# An antibody Fv against a Bacillales cupin domain

The target is a cupin type-2 domain-containing protein from Bacillales. Its site spans several strands and the loops beside them, mixing exposed charges with histidines and hydrophobic side chains.

Target sequence: MKKQKLTDFVEYNKERFTKHVIFNEGDSTVFVLNFEPGQSLPAHKHPGANVYLLVLQGQGVFSINQEQIDVVKDDVVFCPGDEEMAFTNNGKTNASLYVMLAKDGKNA

Starting Fv: VH: QVQLVQSGAEVKKPGSSVKVSCKASGYDFTYYQMNWVRQAPGQGLEWMGEIWPADGVAYYNEKFKAKATITADKSTSTAYMELSSLRSEDTAVYYCARQRGFFNDALDYWGQGTTVTVSS VL: DIQMTQSPSSLSASVGDRVTITCRASQDIYEELNWYQQKPGKAPKLLIYYAYKLESGVPSRFSGSGSGTDFTFTISSLQPEDIATYFCQQSYSGPYTFGGGTKVEIK

Backbone model:
């Protein structure tokens, strides 16, 4: 059994967004992504995994399969691993995302 | 299968430049960051920087920011690193290495290395 | 920058011996530490990621442990093919620095 404090993984960097792994247990990875205003997560996929995320603070816009989705604190998002996603902190304050990559259950 | 094949060894004069290539195959080039790592003769490994091929944005170790330019060409699945104003201390083996996952920063596949020798 | 102090810098052991290498970070890096093997004239090869996770195809005699600032890499029973230099690397915060390496030889 492991316990961590979320604030220990919230760190912002002027050069690029940060990512910090909280848990890497079994087939699941849990991490935090942290974005200063204007920083972006480029388009990508997560083959073999589903993405569950919570906006911990701040705001931004997701692009999921070319559709734009505005998010704010406490919004939750689900994205299958075979769908392309990107994120931009388009606001004036820092943003942080709590993310879980969970194996999609189709692969042993 | 994932392969990273680098361009051949280079012998260069001080003050010149060199561009090392890293051709990727066996995976979707745009979904994995590419990293560059230096190993001077008889020395350890130094992380130089990475590039996000999806948007072409590179991030550098400050030590190498004025020395190296990292780029990627999505159409050919090739990453490049150009070293400018070469000096003898730039003599090293330069590796490209793929990030294991978009959010898994371990370097799971490495190119064979490119030896750059700078001699007057 | 996060400094990674790796020890010993070299060691010599017999086939079948247990080999232990340590790596210490200058600050808390949690479990974001990787171990690589580099054989002479070859590129490094990833053995362990996230401090303890064995990369696919890596023999089970290799293991890693630790969190925070102190990390250990172990070869439970040294084999002749394990002659190499081993490097730790933190991947918590850029620049993603490596330890100085540990050269492992057969005595």
């Amino acid at each position: 059994m492991k316990k961590q404090k979320l604030t220990d993984f919230v760190e912002y960097n002027k050069e690029r967004f940060t990512k910090h792994v909280i848990f890497n247990e079994g087939d699941s990875t849990v991490f935090v992504l942290n974005f200063e205003p204007g920083q972006s997560l480029p388009a990508h996929k997560h083959p073999g995994a589903n993405v569950y995320l919570l906006v911990l603070q701040g705001q931004g816009v997701f692009s999921i399969n070319q559709e734009q989705i505005d998010v704010v604190k406490d919004d939750v998002v689900f994205c299958p691993g075979d769908e392309e996603m990107a994120f931009t902190n388009n606001g004036k304050t820092n943003a942080s995302l709590y993310v879980m990559l969970a194996k999609d259950g189709k692969n042993a | 299968q994932v392969q990273l094949v680098q361009s051949g060894a280079e012998v260069k004069k001080p003050g010149s430049s060199v561009k090392v290539s890293c051709k990727a195959s066996g995976y979707d080039f745009t979904y994995y960051q590419m990293n560059w790592v230096r190993q001077a003769p008889g020395q350890g490994l130094e992380w130089m920087g990475e590039i996000w091929p999806a948007d072409g944005v590179a991030y550098y170790n400050e030590k190498f920011k004025a020395k190296a330019t990292i780029t990627a060409d999505k159409s050919t699945s090739t990453a490049y690193m150009e070293l400018s104003s070469l000096r003898s201390e730039d003599t090293a083996v330069y590796y490209c290495a793929r990030q294991r996952g978009f959010f898994n920063d371990a370097l799971d596949y490495w190119g064979q290395g490119t030896t750059v020798t700078v001699s007057s | 920058d996060i400094q990674m102090t790796q020890s010993p810098s070299s060691l010599s052991a017999s086939v079948g011996d247990r080999v232990t290498i340590t790596c210490r970070a200058s600050q808390d890096i949690y479990e974001e530490l990787n171990w690589y093997q580099q054989k002479p004239g070859k590129a490094p090869k990833l053995l362990i990621y996230y401090a303890y996770k064995l990369e696919s195809g890596v023999p089970s005699r290799f293991s890693g442990s630790g969190s925070g600032t102190d990390f250990t890499f172990t070869i439970s029973s040294l084999q002749p093919e394990d002659i190499a230099t081993y490097f730790c690397q933190q991947s918590y915060s850029g620049p993603y620095t490596f330890g100085g390496g540990t050269k492992v030889e057969i005595k």

All structures and binding changes here come from computation, not measurement. Antibody residues carry H: (heavy) or L: (light), target residues have no prefix, and numbering is sequential along each chain.

Initially, CDR-H2 meets R16, F17 and P42, CDR-H3 reaches K19 and the surface around H46, and the light chain follows H20 to N24. Each variant is built on, and compared with, the working design, the best so far. Its mutations are discarded unless stated otherwise.

## The central loops and CDR-H1

The first variant, H:Q33E with L:E32W and L:Y49R, scores far below the starting design. L:E32 in CDR-L1 packs against V21 and hydrogen-bonds to its backbone, while the other two original residues make little or no contact. A bulky tryptophan may fit poorly there, but the variant has no reliable pose, so the cause is uncertain.

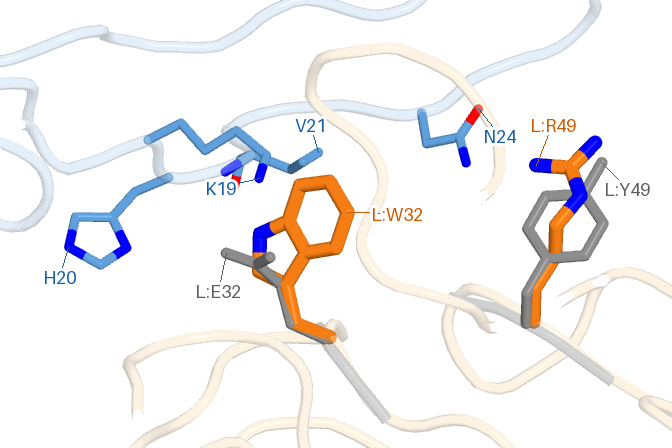
L:E32W and L:Y49R, overlaid on the earlier pose near K19, H20, V21 and N24, with old side chains gray, new ones orange and target residues blue. These views use one predicted model apiece and draw its polar contacts as dashes; the text follows the consensus of the predictions, so the two can differ.

H:Y31R with H:Q99R is predicted to impair binding greatly. The CDR-H1 tyrosine packs on H44 and K45 and hydrogen-bonds to E84, whereas arginine only grazes K45. In CDR-H3, H:R99 brings a like charge near R16. Both add positive charge beside basic residues, which is plausibly unfavorable.

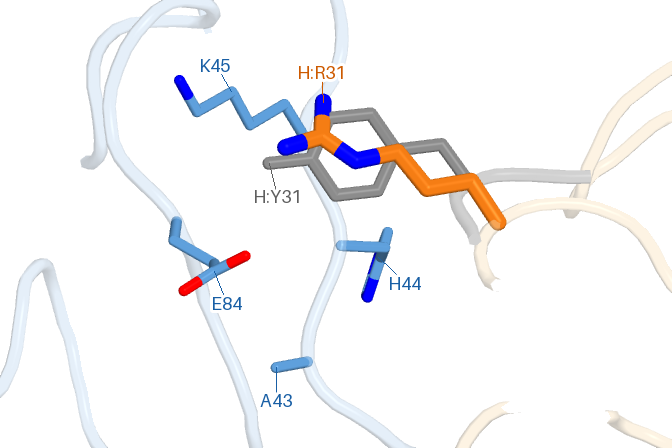
H:Y31R beside A43, H44, K45 and E84.

With H:Y31D and H:F103W, predicted affinity is higher, and both enter the working design. The aspartate gives up the E84 bond but packs on K45 and P47, where its charge may suit the lysine. In CDR-H3, tryptophan keeps H46 and trades K19, F31, L33 and L41 for L101. Neither mutation can be credited alone.

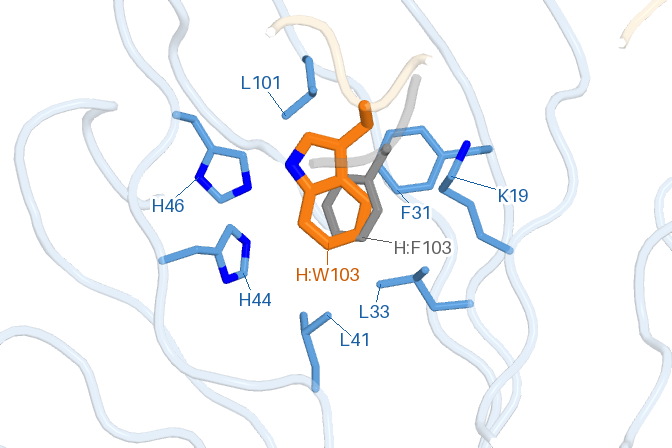
H:F103W among K19, F31, L33, L41, H46 and L101.

## CDR-L2 and the aromatic contacts

The combination L:Y49V, L:Y50L and L:Y52V scores about level with the working design. Leucine keeps the packing on N24 but loses V21, and the valines replace tyrosines that only brush the target. These rings in and beside CDR-L2 appear dispensable.

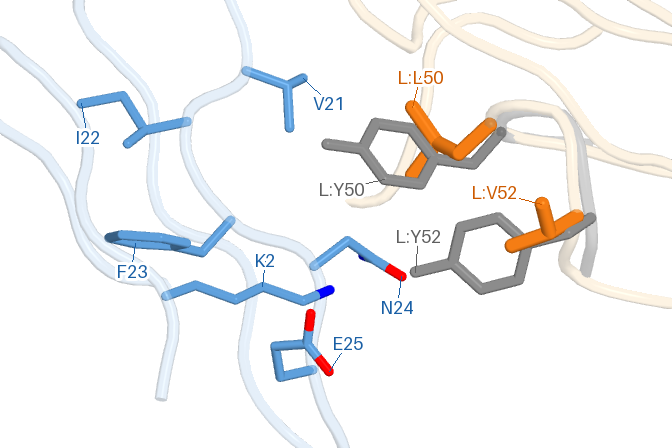
L:Y50L and L:Y52V facing K2 and V21 through E25.

Predicted affinity is much lower with H:W103Y, L:Y50E and L:Y92H. H:Y103 keeps L101 and exchanges H46 for F31, while L:E50 hydrogen-bonds to N24 but leaves V21. In CDR-L3, histidine loses the tyrosine's bond to E11 and its packing on H20. That loss is a plausible cause, though it is not isolated.

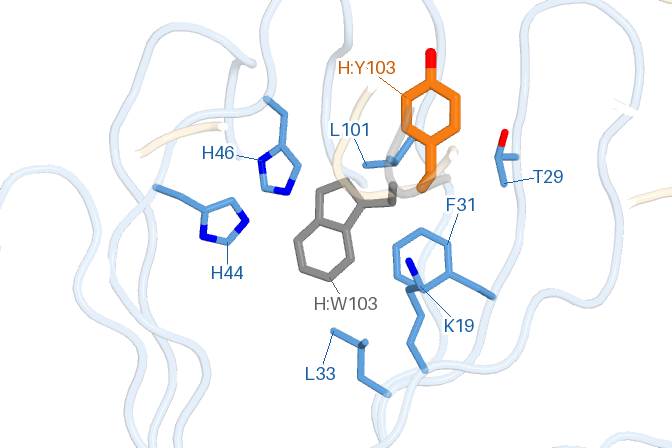
H:W103Y near K19, F31, H46 and L101.

Pairing H:Y59H with H:D105L is predicted to diminish binding sharply. The CDR-H2 histidine still packs on R16, but leucine in CDR-H3 cannot replace the aspartate's salt bridge to K19. Leaving that lysine without its partner is the likelier explanation.

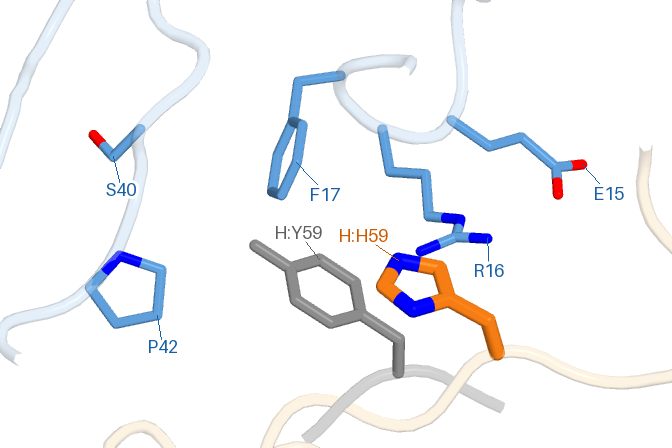
H:Y59H near E15, R16, F17 and P42.

## CDR-H2 and its neighbors

H:T30I with H:D55I scores below the working design. Position 30 loses only a glancing contact with H44. H:I55 still packs on P42 but lacks the aspartate's hydrogen bond to the A43 backbone. Branched hydrophobic side chains may suit this exposed edge poorly.

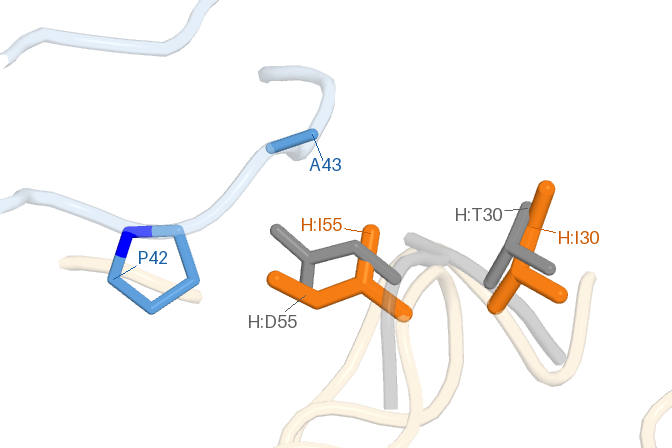
H:D55I and H:T30I beside P42 and A43.

H:A54S with L:P95S is predicted to improve binding, and both are carried forward. H:S54 keeps the alanine's packing on A43, and its hydroxyl adds a hydrogen bond to E84. Position 95 in CDR-L3 has no stable contact either way, so the new bond is the more visible explanation, although a change in loop shape could contribute.

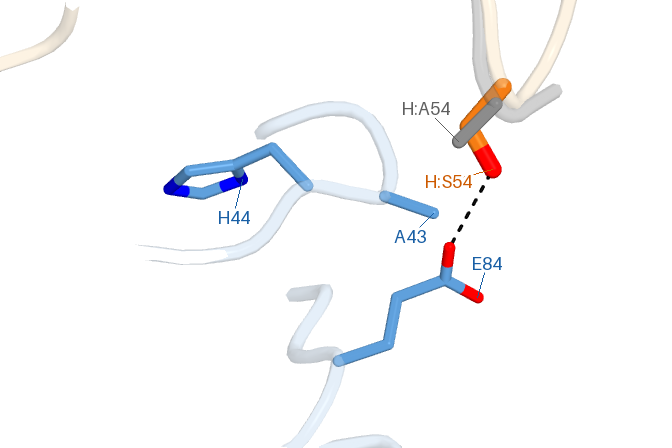
H:A54S near A43, H44 and E84.

L:G94A and L:Y96F together leave predicted affinity essentially unchanged. The new methyl group packs on R16, while some heavy-chain contacts lapse. L:Y96, which initially bonded to R16, no longer holds a contact, so its hydroxyl seems to matter little.

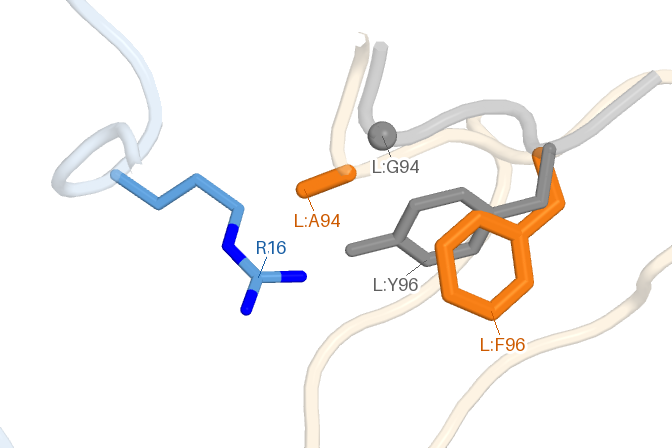
L:G94A and L:Y96F beside R16.

Predicted affinity is lower with H:V57I and H:Y59E. Isoleucine packs on P42 as valine does. Glutamate gains a salt bridge to R16 but gives up the tyrosine's packing on F17 and P42, and the bridge from H:K65 to E15 disappears. A broad ring may be worth more here than another charge pair.

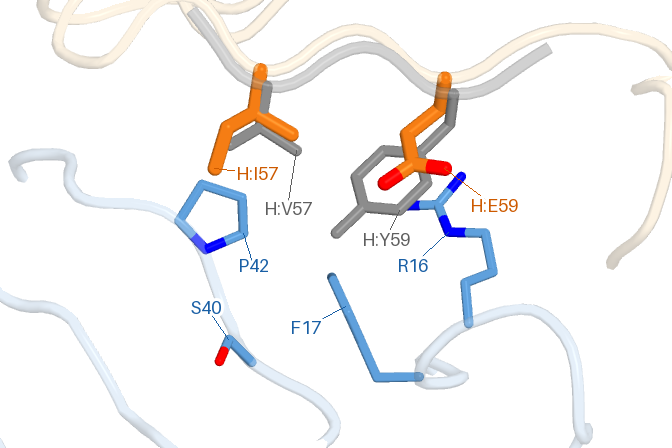
H:Y59E and H:V57I near R16, F17, S40 and P42.

Together, H:D55A, H:R100D and L:G94A are predicted to boost binding, and all three join the working design. H:A55 keeps P42 but loses A43, so the backbone bond is evidently expendable, and the earlier isoleucine may instead have been too bulky. L:A94 again packs on R16. Position 100 in CDR-H3 has no lasting contact before or after, though its charge reversal might suit the site's basic residues. The contacts do not identify the source of the gain.

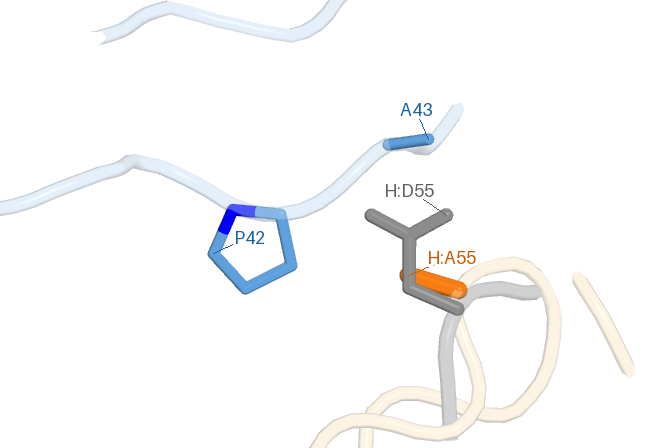
H:D55A beside P42 and A43.

## The histidine patch and the N24 strand

H:F102E with L:K53Y makes no clear difference to predicted binding. The CDR-H3 phenylalanine packs on H44 and H46, whereas glutamate hydrogen-bonds to both and packs on F31 and H44. Polar bonds can apparently stand in for the ring. L:Y53 keeps the packing and backbone bond at N24 but loses the bond to its side chain.

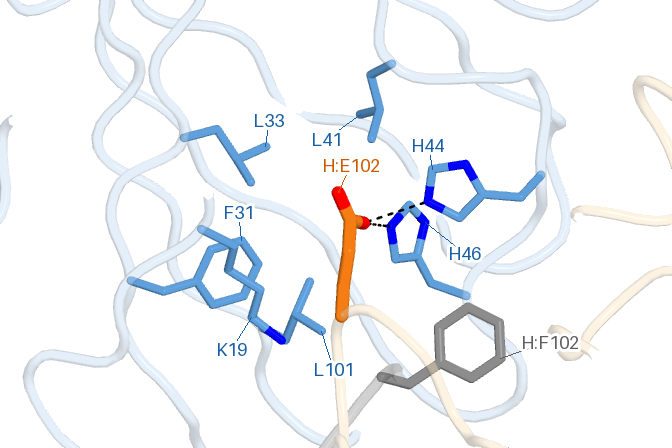
H:F102E among K19, F31, H44 and H46.

H:E50D with H:W52I is predicted to impair binding. The shorter acid still forms a salt bridge to R16. Tryptophan, however, spans F17, L41, P42 and H44, while isoleucine reaches only P42, and the neighboring H:S54 loses E84. The large CDR-H2 ring probably anchors this region.

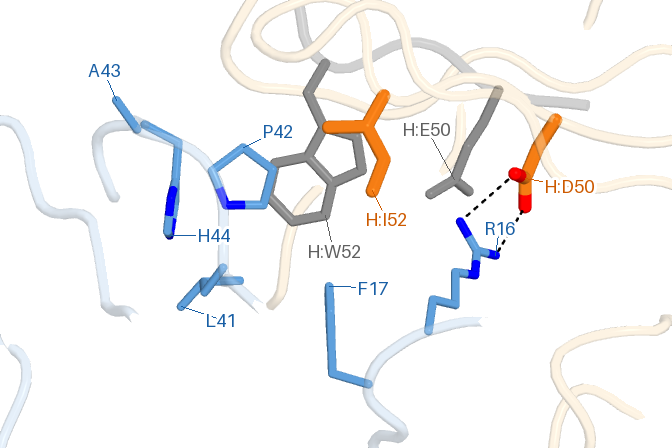
H:W52I and H:E50D near R16, F17, L41, P42 and H44.

With H:S54T and L:Y50M, predicted affinity holds roughly steady. Threonine exchanges the E84 bond for packing on A43. Methionine preserves packing on V21 and N24 without the tyrosine's bond to the I22 backbone. Neither bond looks essential, although a new salt bridge from L:E31 to K2 may compensate.

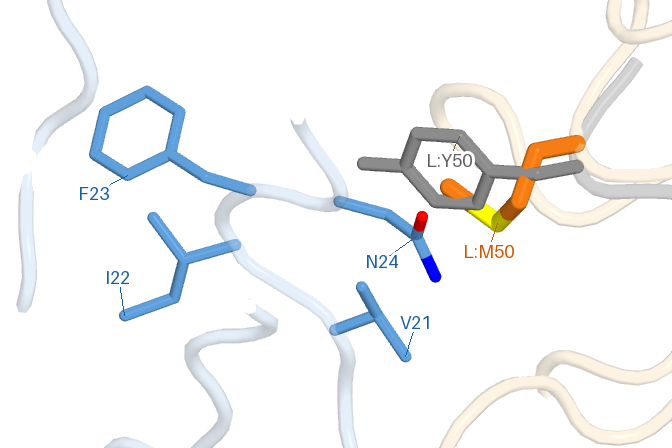
L:Y50M along V21, I22, F23 and N24.

## The tip of CDR-H3

H:W103Y with L:Y49F scores on a par with the working design. The tryptophan now lies against D27 to T29, A49 and L101 to K103. Tyrosine covers less of this surface but adds hydrogen bonds to the G26 and D27 backbone, and position 49 skims N24 either way. This tolerance suggests that the light-chain mutations caused the earlier drop with H:W103Y, though the loop sat differently then.

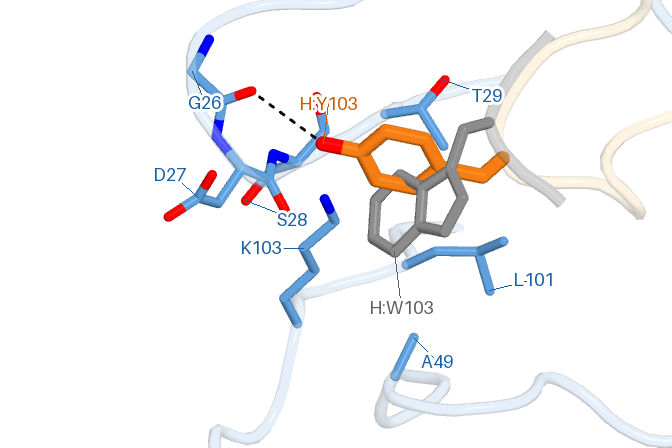
H:W103Y near G26 through T29, A49, L101 and K103.

H:G101A, H:W103T and L:Y52K leave predicted binding much the same. Alanine makes only faint contacts, and threonine abandons the tryptophan's broad packing. L:K52 replaces hydrogen bonds to K2 and E25 with a like charge near K2. H:F102 shifts from H46 toward N24, T29 and A49, so the loop may compensate by rearranging.

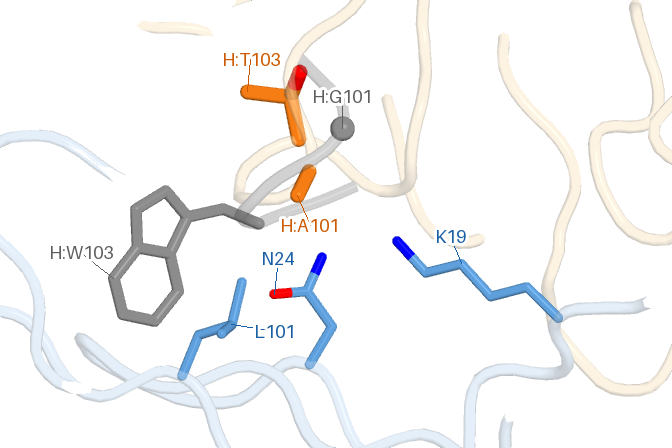
H:W103T and H:G101A near K19, N24 and L101, with the old binder overlaid on the new pose.

For H:F102Q, L:Y50L and L:K53T, predicted affinity is about the same. Glutamine leaves H44, packs on H46 and L101, and bonds to the P47 backbone. Leucine retains only N24, and threonine loses the lysine's hold on that residue. CDR-L2 again appears to give up contacts at little cost.

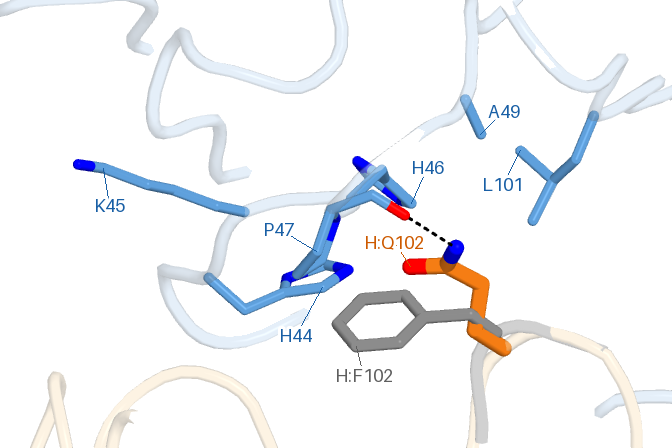
H:F102Q among H44 through P47, A49 and L101.

## The whole interface

The best design carries H:Y31D, H:A54S, H:D55A, H:R100D, H:F103W, L:G94A and L:P95S. It scores far above the start and has a confidently modelled interface.

Final Fv: VH: QVQLVQSGAEVKKPGSSVKVSCKASGYDFTDYQMNWVRQAPGQGLEWMGEIWPSAGVAYYNEKFKAKATITADKSTSTAYMELSSLRSEDTAVYYCARQDGFWNDALDYWGQGTTVTVSS VL: DIQMTQSPSSLSASVGDRVTITCRASQDIYEELNWYQQKPGKAPKLLIYYAYKLESGVPSRFSGSGSGTDFTFTISSLQPEDIATYFCQQSYSASYTFGGGTKVEIK

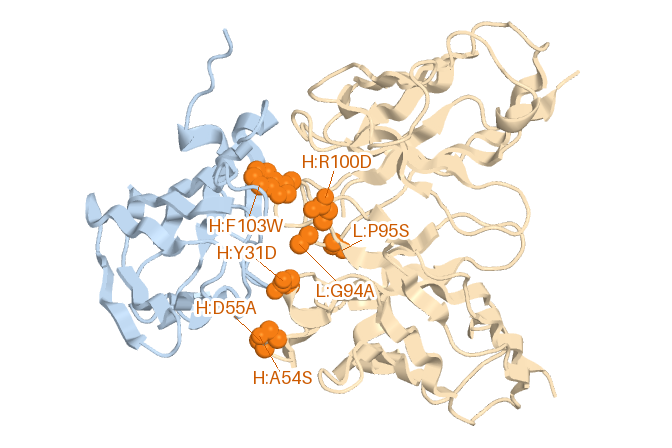
The final complex, with the target pale blue, the binder pale orange and side chains that differ from the start as orange spheres.

Because the mutations come in groups, the preferences at single positions are inferences. The predictions favor large aromatics at H:52 and H:59 over F17 and P42, with acids at H:50 and H:105 paired to R16 and K19. They also favor keeping L:E32 against V21 and L:Y92 against E11 and H20. At the edge, aspartate suits H:31, a small hydroxyl residue H:54, and alanine H:55. CDR-L2 and positions H:102 and H:103 accept varied side chains.

The predictions argue against adding positive charge near R16 or K45, removing the acid facing K19, shrinking the CDR-H2 rings, or placing bulky side chains at L:32 and H:55.